# Editing a minibinder against an X8 domain-containing protein

The target is an X8 domain-containing protein from Magnoliopsida.

Target sequence: MAKLPALCLCLLIFSSKTWCIAKPSTDETALQNNIEYACPLVDCSKFLQPGCPCFEPDNRMNHASVAMNVFYQRNGRNKWNCDFNNSGLITLTDPSYGGCVFE

Starting binder: DFSEELEELFDESFKEMKKLIKETDDEDEILKTLESIVKRILSFLESFASEFMEAAQKAPKEEAKKDEEEIEEMEEMFREAMEKFARKLLKLV

Structure prediction before any mutation:
Amino acid sequence: MAKLPALCLCLLIFSSKTWCIAKPSTDETALQNNIEYACPLVDCSKFLQPGCPCFEPDNRMNHASVAMNVFYQRNGRNKWNCDFNNSGLITLTDPSYGGCVFE
Amino acid sequence: DFSEELEELFDESFKEMKKLIKETDDEDEILKTLESIVKRILSFLESFASEFMEAAQKAPKEEAKKDEEEIEEMEEMFREAMEKFARKLLKLV
């Protein structure tokens, strides 16, 4: 079984994929602050405009989560990259929905 | 309840992998089976986590925090169980 150790490593890598989304308890002011922080750094104009798959539902909870996750992924998925003043939730489950694929 | 079901799912998955490894040297078959098992276990976590996420999205802010904590606890338990599962599989080689 020459490839079984490699299979176990793949399993660990696969199960270590995480995403960052806004905690449901996050208020609108904090969601807006998260958007205003992350979007300039990741250029949200490329994925968060009307007509883009991740724009709907058109609310701050969704927009913040998408932007926070792009920021989190592009900065190496470190725990502190999902803190957002204690409003970020790191999840092991893929938050993608419909046509919106989270990075 | 989640904890018990998760433990049973990983135990059954390990027995399935152990039996398969004894019966074959076909690494592609072993990989496909492992991938299928991992997908099934992740779907189990997702079904439970999504239940609490939906509840948190509908709840008053203070109640939502309890659902958020449940999600975080379930995902921590899952991570620990997956690591244990991977380590047990490594010992079979």

All structures and effects on binding here are a prediction model's presumably reasonable estimates, not measurements.

## Gln72, Leu85 and Trp90

What happens when the binder has glutamine in place of Glu72, leucine in place of Phe85 and tryptophan in place of Leu90? Predicted affinity decreases, and the starting design remains the current lead. Gln72 still touches target Leu89, but the smaller Leu85 loses target Leu11. In a shifted pose, Trp90 trades target Pro5 and Cys8 for Leu7. Disturbed hydrophobic packing may be the cost.

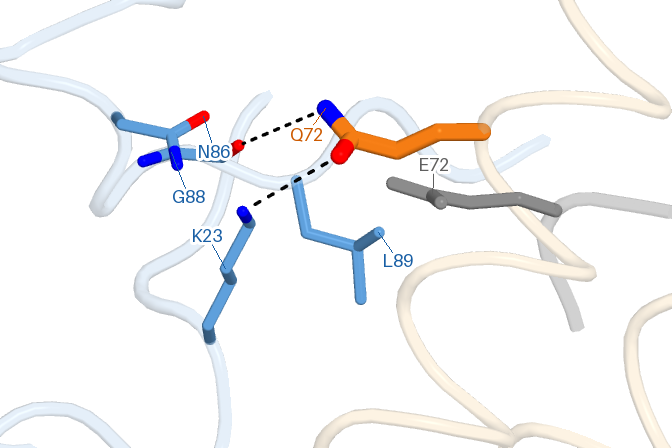
Glutamine (orange) in place of Glu72 (gray), with target residues including Lys23 and Leu89 in blue. Only one of the repeated predictions is pictured each time, with dashes for its possible hydrogen bonds; only those that persist from model to model count as bonds in the text.

## Val24 and Trp30

How does the binder fare with valine in place of Thr24 and tryptophan in place of Ile30? The pair is expected to reduce affinity. Trp30 rests against target Leu4, which isoleucine only grazed, while Val24, in a loop, loses a faint contact with target Met1. The binder shifts and gives up contacts with target Leu7, Leu12 and Pro24, perhaps to accommodate the large ring.

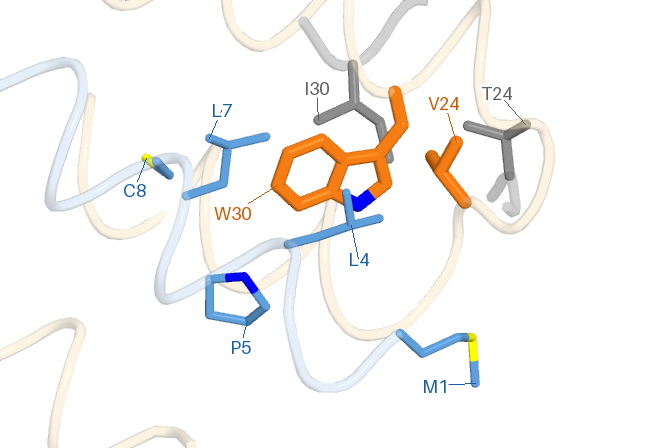
Tryptophan in place of Ile30 and valine in place of Thr24, with target Met1, Leu4 and Leu7.

## Glu64 and Glu93

What about glutamate in place of both Ala64 and Val93? Predicted affinity decreases sharply. In the current lead, Ala64 lies against target Ser25, and the terminal Val93 against target Leu4 and Pro5. The variant cannot be placed reliably, so its contacts are unknown, but a longer, charged side chain could suit either site poorly.

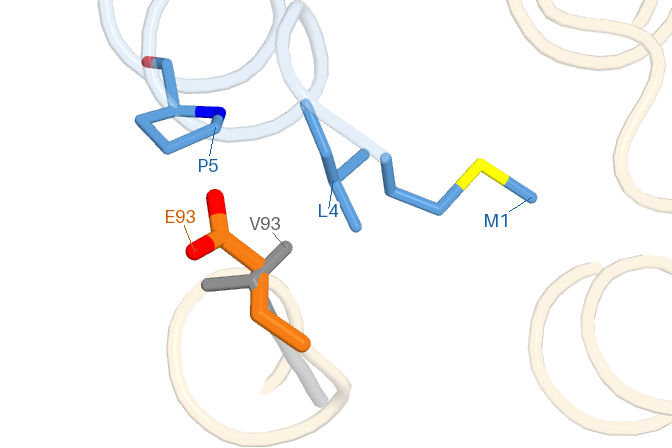
Glutamate in place of Val93, overlaid on the earlier pose, with target Met1, Leu4 and Pro5.

## Val71 and Ile89

What comes of valine in place of Ile71 and isoleucine in place of the binder's Leu89? Predicted affinity is essentially unchanged, and neither edit is kept. Val71 makes fuller contact with the target's own Leu89, while binder position 89 moves from target Cys8 to Leu12. Both side chains stay hydrophobic and seem merely to redistribute the packing.

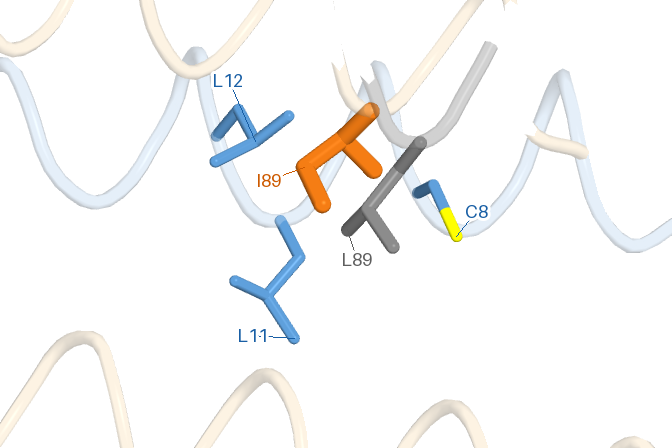
Isoleucine in place of binder Leu89, with target Cys8, Leu11 and Leu12.

## Gln68 and Arg90

Do glutamine in place of Glu68 and arginine in place of Leu90 help or hurt? They are expected to reduce affinity greatly, and no dependable pose emerges. Glu68, on the third helix, lies along target Lys23, Pro24 and Ser25, hydrogen bonding to that serine's backbone and side chain. Removing its charge may weaken those bonds, while arginine brings charge to a position that faced nonpolar target Pro5 and Cys8.

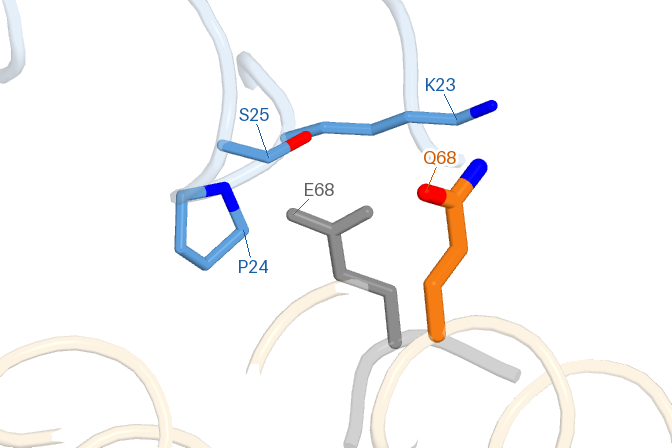
Glutamine in place of Glu68, overlaid on the earlier pose, with target Lys23, Pro24 and Ser25.

## Leu24, Trp68 and Ile75

What follows from leucine in place of Thr24, tryptophan in place of Glu68 and isoleucine in place of Glu75? Predicted affinity decreases steeply, again without a trustworthy pose. Thr24 had little contact to lose, but Glu68 hydrogen bonded to target Ser25, and Glu75 to target Thr91 and the Leu92 backbone. Removing both carboxylates plausibly unmoors the third helix.

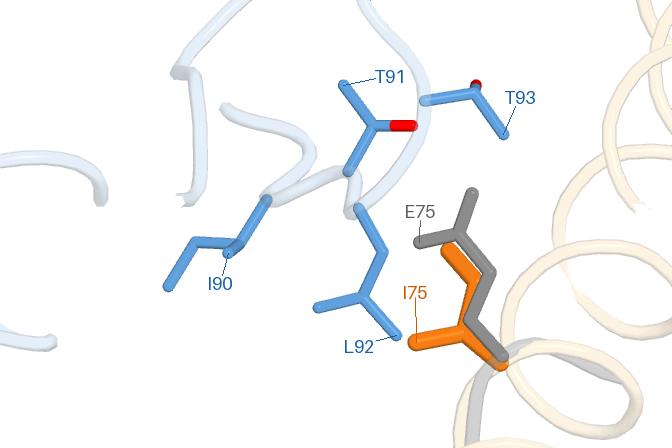
Isoleucine in place of Glu75, overlaid on the earlier pose, with target Thr91 and Leu92.

## Phe31 and Gln75

How about phenylalanine in place of Leu31 and glutamine in place of Glu75? Predicted affinity increases, and this variant becomes the current lead. Gln75 keeps the bonds to target Thr91 and Leu92 and adds one to the backbone of target Ile90. An amide both donates and accepts hydrogen bonds, which suits an exposed strand backbone. Phe31 loses leucine's contact with target Leu7, so Gln75 is the likelier contributor, though it is not tested alone.

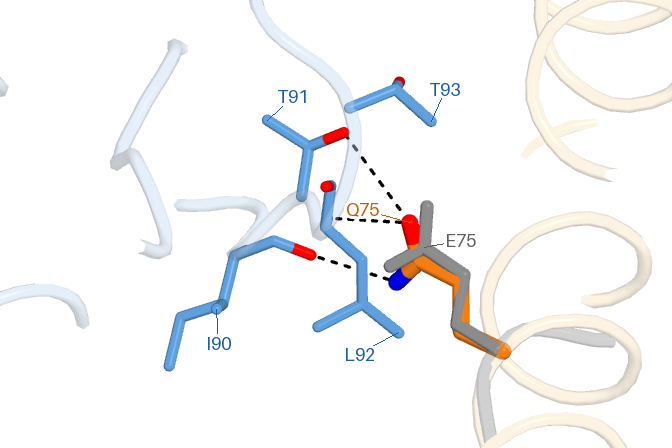
Glutamine in place of Glu75, with target Ile90, Thr91 and Leu92.

## Tyr68 and Leu82

What do tyrosine in place of Glu68 and leucine in place of Met82 do? A large decrease in affinity is predicted. Tyr68 reproduces glutamate's contacts, including the bonds to target Ser25, and position 82 has no lasting contact before or after. However, the pose shifts, and binder Leu45, Ala56 and Ala64 leave target Thr93, Pro24 and Ser25, respectively. The bulky ring may keep its own bonds at its neighbors' expense.

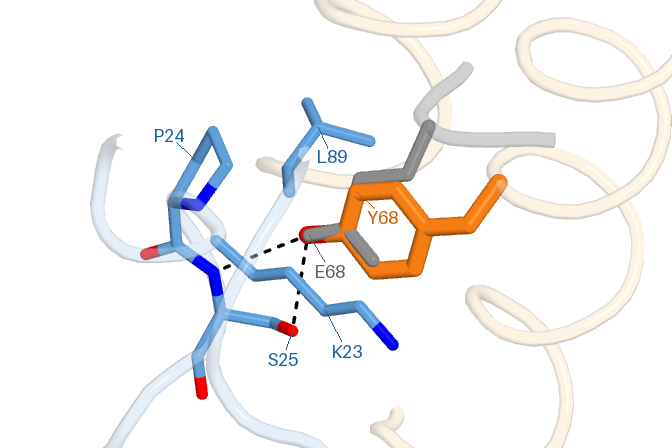
Tyrosine in place of Glu68, with target Lys23, Pro24 and Ser25.

## Met46, Tyr85 and Phe90

Where do methionine in place of Glu46, tyrosine in place of Phe85 and phenylalanine in place of Leu90 take the design? They are expected to reduce affinity. Met46 touches target Thr93 as glutamate did, position 85 remains without a stable partner, and Phe90 gains target Ala6. These contacts do not explain the decline.

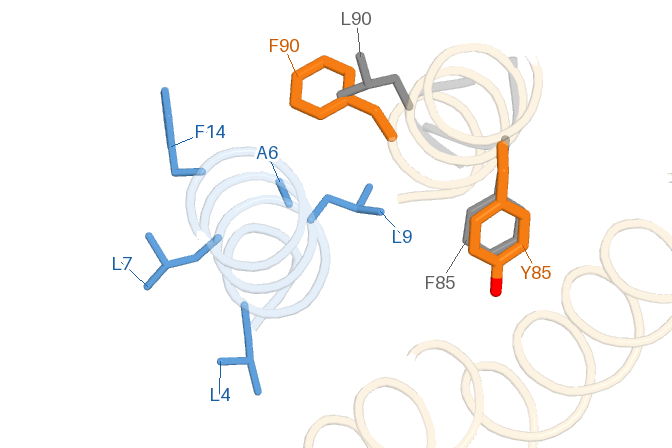
Phenylalanine in place of Leu90 and tyrosine in place of Phe85, with target Ala6, Leu7 and Phe14.

## Asn64, Leu65 and Gln79

What is the effect of asparagine in place of Ala64, leucine in place of Lys65 and glutamine in place of Arg79? Predicted affinity decreases greatly. Gln79 settles against target Leu92, which arginine only brushed, but positions 64 and 65 both lose target Ser25, and the packing around target Pro24 rearranges. A second large loss involving position 64 suggests that alanine's small size matters there.

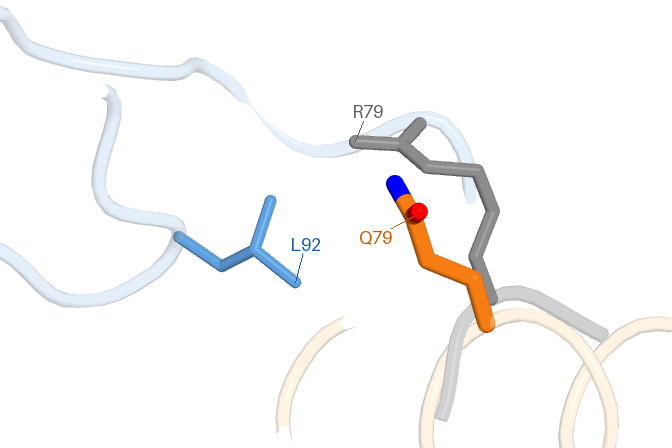
Glutamine in place of Arg79, with target Leu92.

## Phe56 and Gln65

How does a variant with phenylalanine in place of Ala56 and glutamine in place of Lys65 compare? Its predicted affinity is far lower. Phe56 still meets target Pro24, but binder Gln57 no longer does, and Gln65 only skims target Ser25. The ring may crowd this target loop, although so modest a change in contacts hardly accounts for the size of the loss.

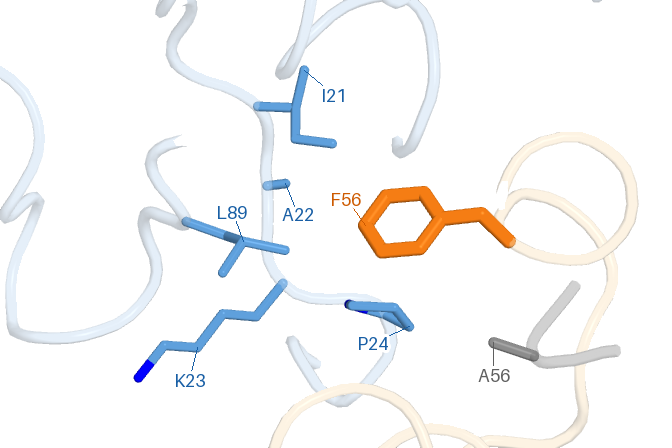
Phenylalanine in place of Ala56, with the old binder overlaid on the new pose, near target Lys23 and Pro24.

## Leu38, Tyr57 and Gln79

What happens with leucine in place of Val38, tyrosine in place of Gln57 and glutamine in place of Arg79? Together they are expected to enhance affinity, and all three enter the current lead. Leu38 reaches target Cys10 and Phe14, where valine had no regular partner. Tyr57 keeps target Pro24 and adds Met61, and Gln79 again lies on target Leu92.

The pose shifts, bringing binder Ile21 against target Lys3 and Leu7. Broader hydrophobic coverage is a plausible reason for the gain. Gln79 also appeared in a much poorer variant, so its share is uncertain.

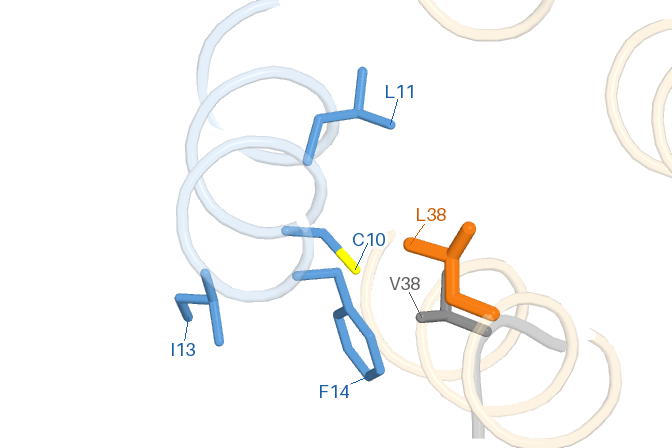
Leucine in place of Val38, with target Cys10 and Phe14.

## Asp35 and Met89

What about aspartate in place of Glu35 and methionine in place of binder Leu89? Predicted affinity holds about level, and the current lead stands. Position 35 moves from target Phe14 to Leu11, and position 89 stays marginal. As the pose shifts, binder Ile21 loses its contacts while binder Glu27 gains target Met1 and Leu4, possibly an even trade.

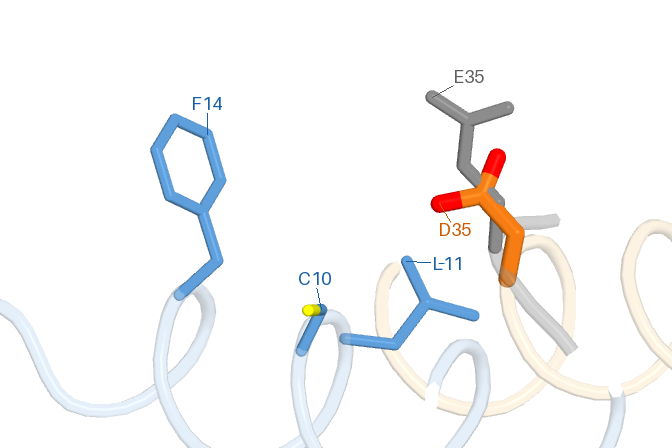
Aspartate in place of Glu35, with target Cys10, Leu11 and Phe14.

## Trp24, Asn42 and Leu75

Do tryptophan in place of Thr24, asparagine in place of Leu42 and leucine in place of Gln75 help or hurt? They are expected to reduce affinity severely. Asn42 gains a hydrogen bond to target Ser16, but the pose moves and position 24 loses its backbone bond to target Lys3. Leu75 touches target Ile90 and Leu92 but cannot hydrogen bond to them as glutamine did, suggesting that packing alone is insufficient on this strand.

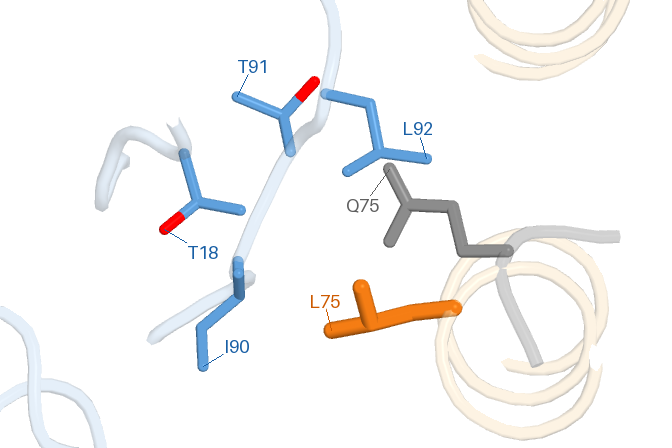
Leucine in place of Gln75, with target Ile90, Thr91 and Leu92.

## Phe34 and Phe38

What comes of phenylalanine in place of both Leu34 and Leu38? Little change in affinity is predicted, and the leucines stay. Phe34 keeps target Cys10 and Leu11 and swaps Leu7 for Phe14, while Phe38 retains only target Phe14. A few contacts nearer the target's N-terminus disappear. This hydrophobic helix appears to tolerate the rings without rewarding them.

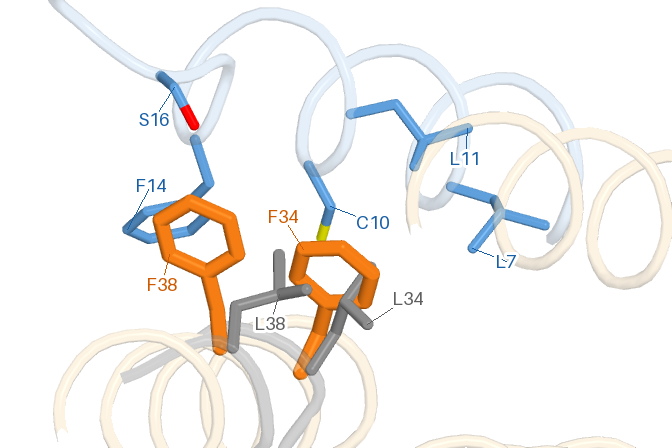
Phenylalanine in place of Leu34 and Leu38, with target Cys10, Leu11 and Phe14.

## Tyr21 and Trp72

How does the binder fare with tyrosine in place of Ile21 and tryptophan in place of Glu72? Predicted affinity decreases. Tyr21, on the first helix, preserves the backbone bond to target Lys3 but loses target Leu7, and Trp72 gives up target Leu89. Both larger residues touch less of the target, which may reflect a poorer fit.

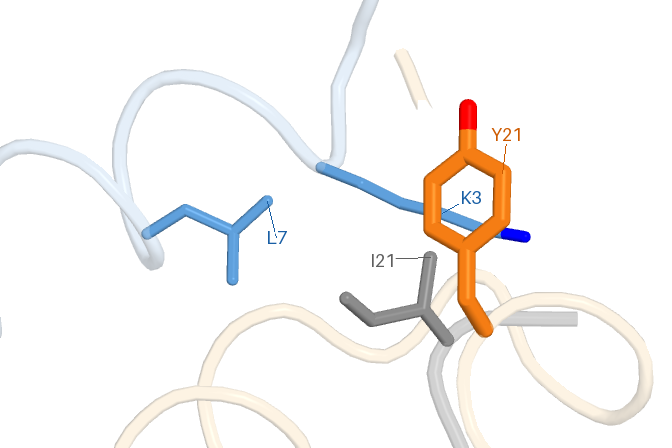
Tyrosine in place of binder Ile21, with target Lys3 and Leu7.

## Phe38 and Trp75

What follows from phenylalanine in place of Leu38 and tryptophan in place of Gln75? Expected affinity drops sharply. Phe38 exchanges target Cys10 for Leu11 and keeps Phe14. Trp75 still bonds to the backbone of target Ile90 but loses the bond to Leu92, consistent with a ring NH that can only donate. Since Phe38 was tolerated alongside Phe34, suspicion falls mainly on Trp75.

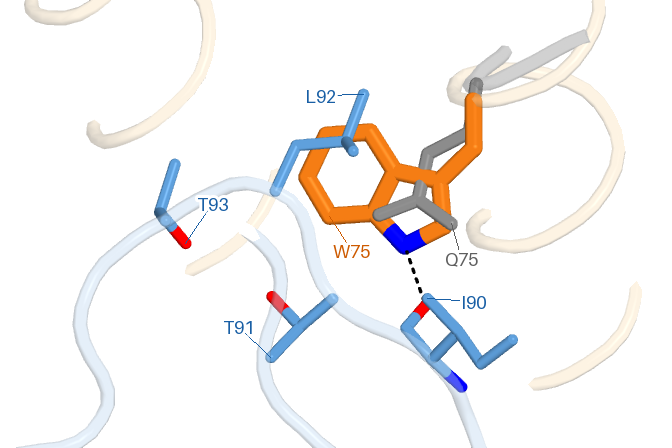
Tryptophan in place of Gln75, with target Ile90, Thr91 and Leu92.

## Met35, Val49 and Glu65

What do methionine in place of Glu35, valine in place of Ala49 and glutamate in place of Lys65 do? Predicted affinity increases, making this variant the current lead. Met35 lies against target Cys10 and Ile13, while binder Leu42 picks up target Phe14, which Glu35 used to touch. Val49 just reaches target Thr91 and Thr93, and position 65 still only grazes target Ser25. Replacing a charge with a flexible nonpolar chain beside the hydrophobic helix may explain the gain, though the edits are not separated.

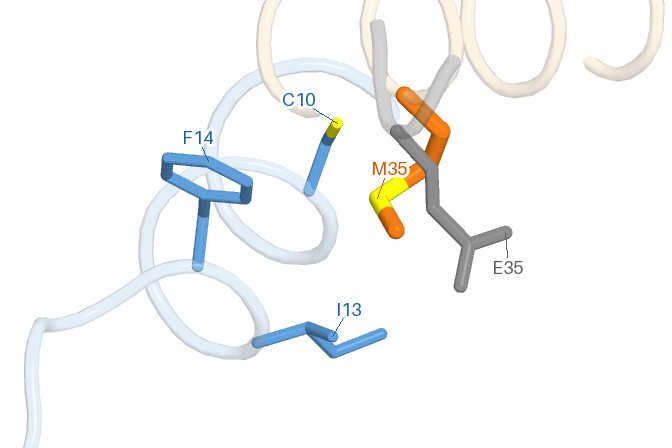
Methionine in place of Glu35, with target Cys10, Ile13 and Phe14.

## What this target wants from a binder

The best design carries Phe31, Met35, Leu38, Val49, Tyr57, Glu65, Gln75 and Gln79. Its predicted affinity is far above that of the start, and its interface is modelled with confidence.

Final binder: DFSEELEELFDESFKEMKKLIKETDDEDEIFKTLMSILKRILSFLESFVSEFMEAAYKAPKEEAEKDEEEIEEMQEMFQEAMEKFARKLLKLV

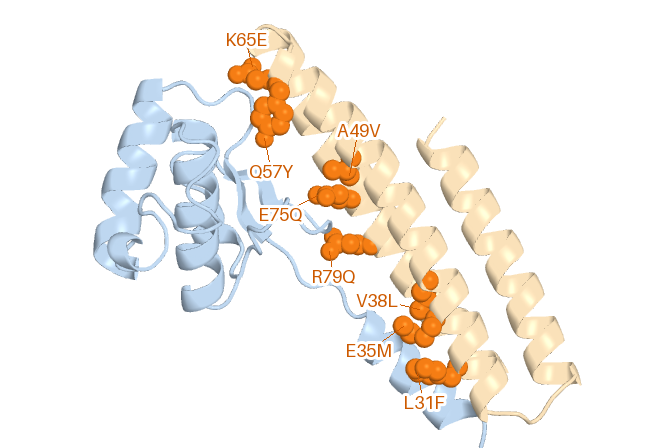
The final complex, with the target pale blue, the binder pale orange and side chains that differ from the start as orange spheres.

The predictions favor a binder that engages three regions, though every variant combines edits, so each preference is an inference. Along the target's N-terminal helix, they favor nonpolar side chains at binder positions 21, 30, 31, 34, 35, 38 and 42, covering the surface from target Ala6 to Phe14. Binder Ala86, Leu90 and Val93 add packing, and binder Asp25 forms a salt bridge with target Lys3.

At the target loop from Lys23 to Ser25, they favor binder Glu68 for hydrogen bonding and small alanines at positions 56 and 64, with room for Tyr57 to span target Pro24 and Met61. At the target strand around Ile90 and Thr91, they favor binder Gln75, which can both donate and accept backbone hydrogen bonds, with binder Leu45, Glu46, Glu72 and Gln79 packed nearby.

The edits to avoid are replacing Glu68, enlarging Ala56 or Ala64, and putting a hydrophobic residue at position 75, since every variant with one of these has much lower predicted affinity. Bulk is no substitute for fit, either: each variant that introduces tryptophan is predicted to bind less well.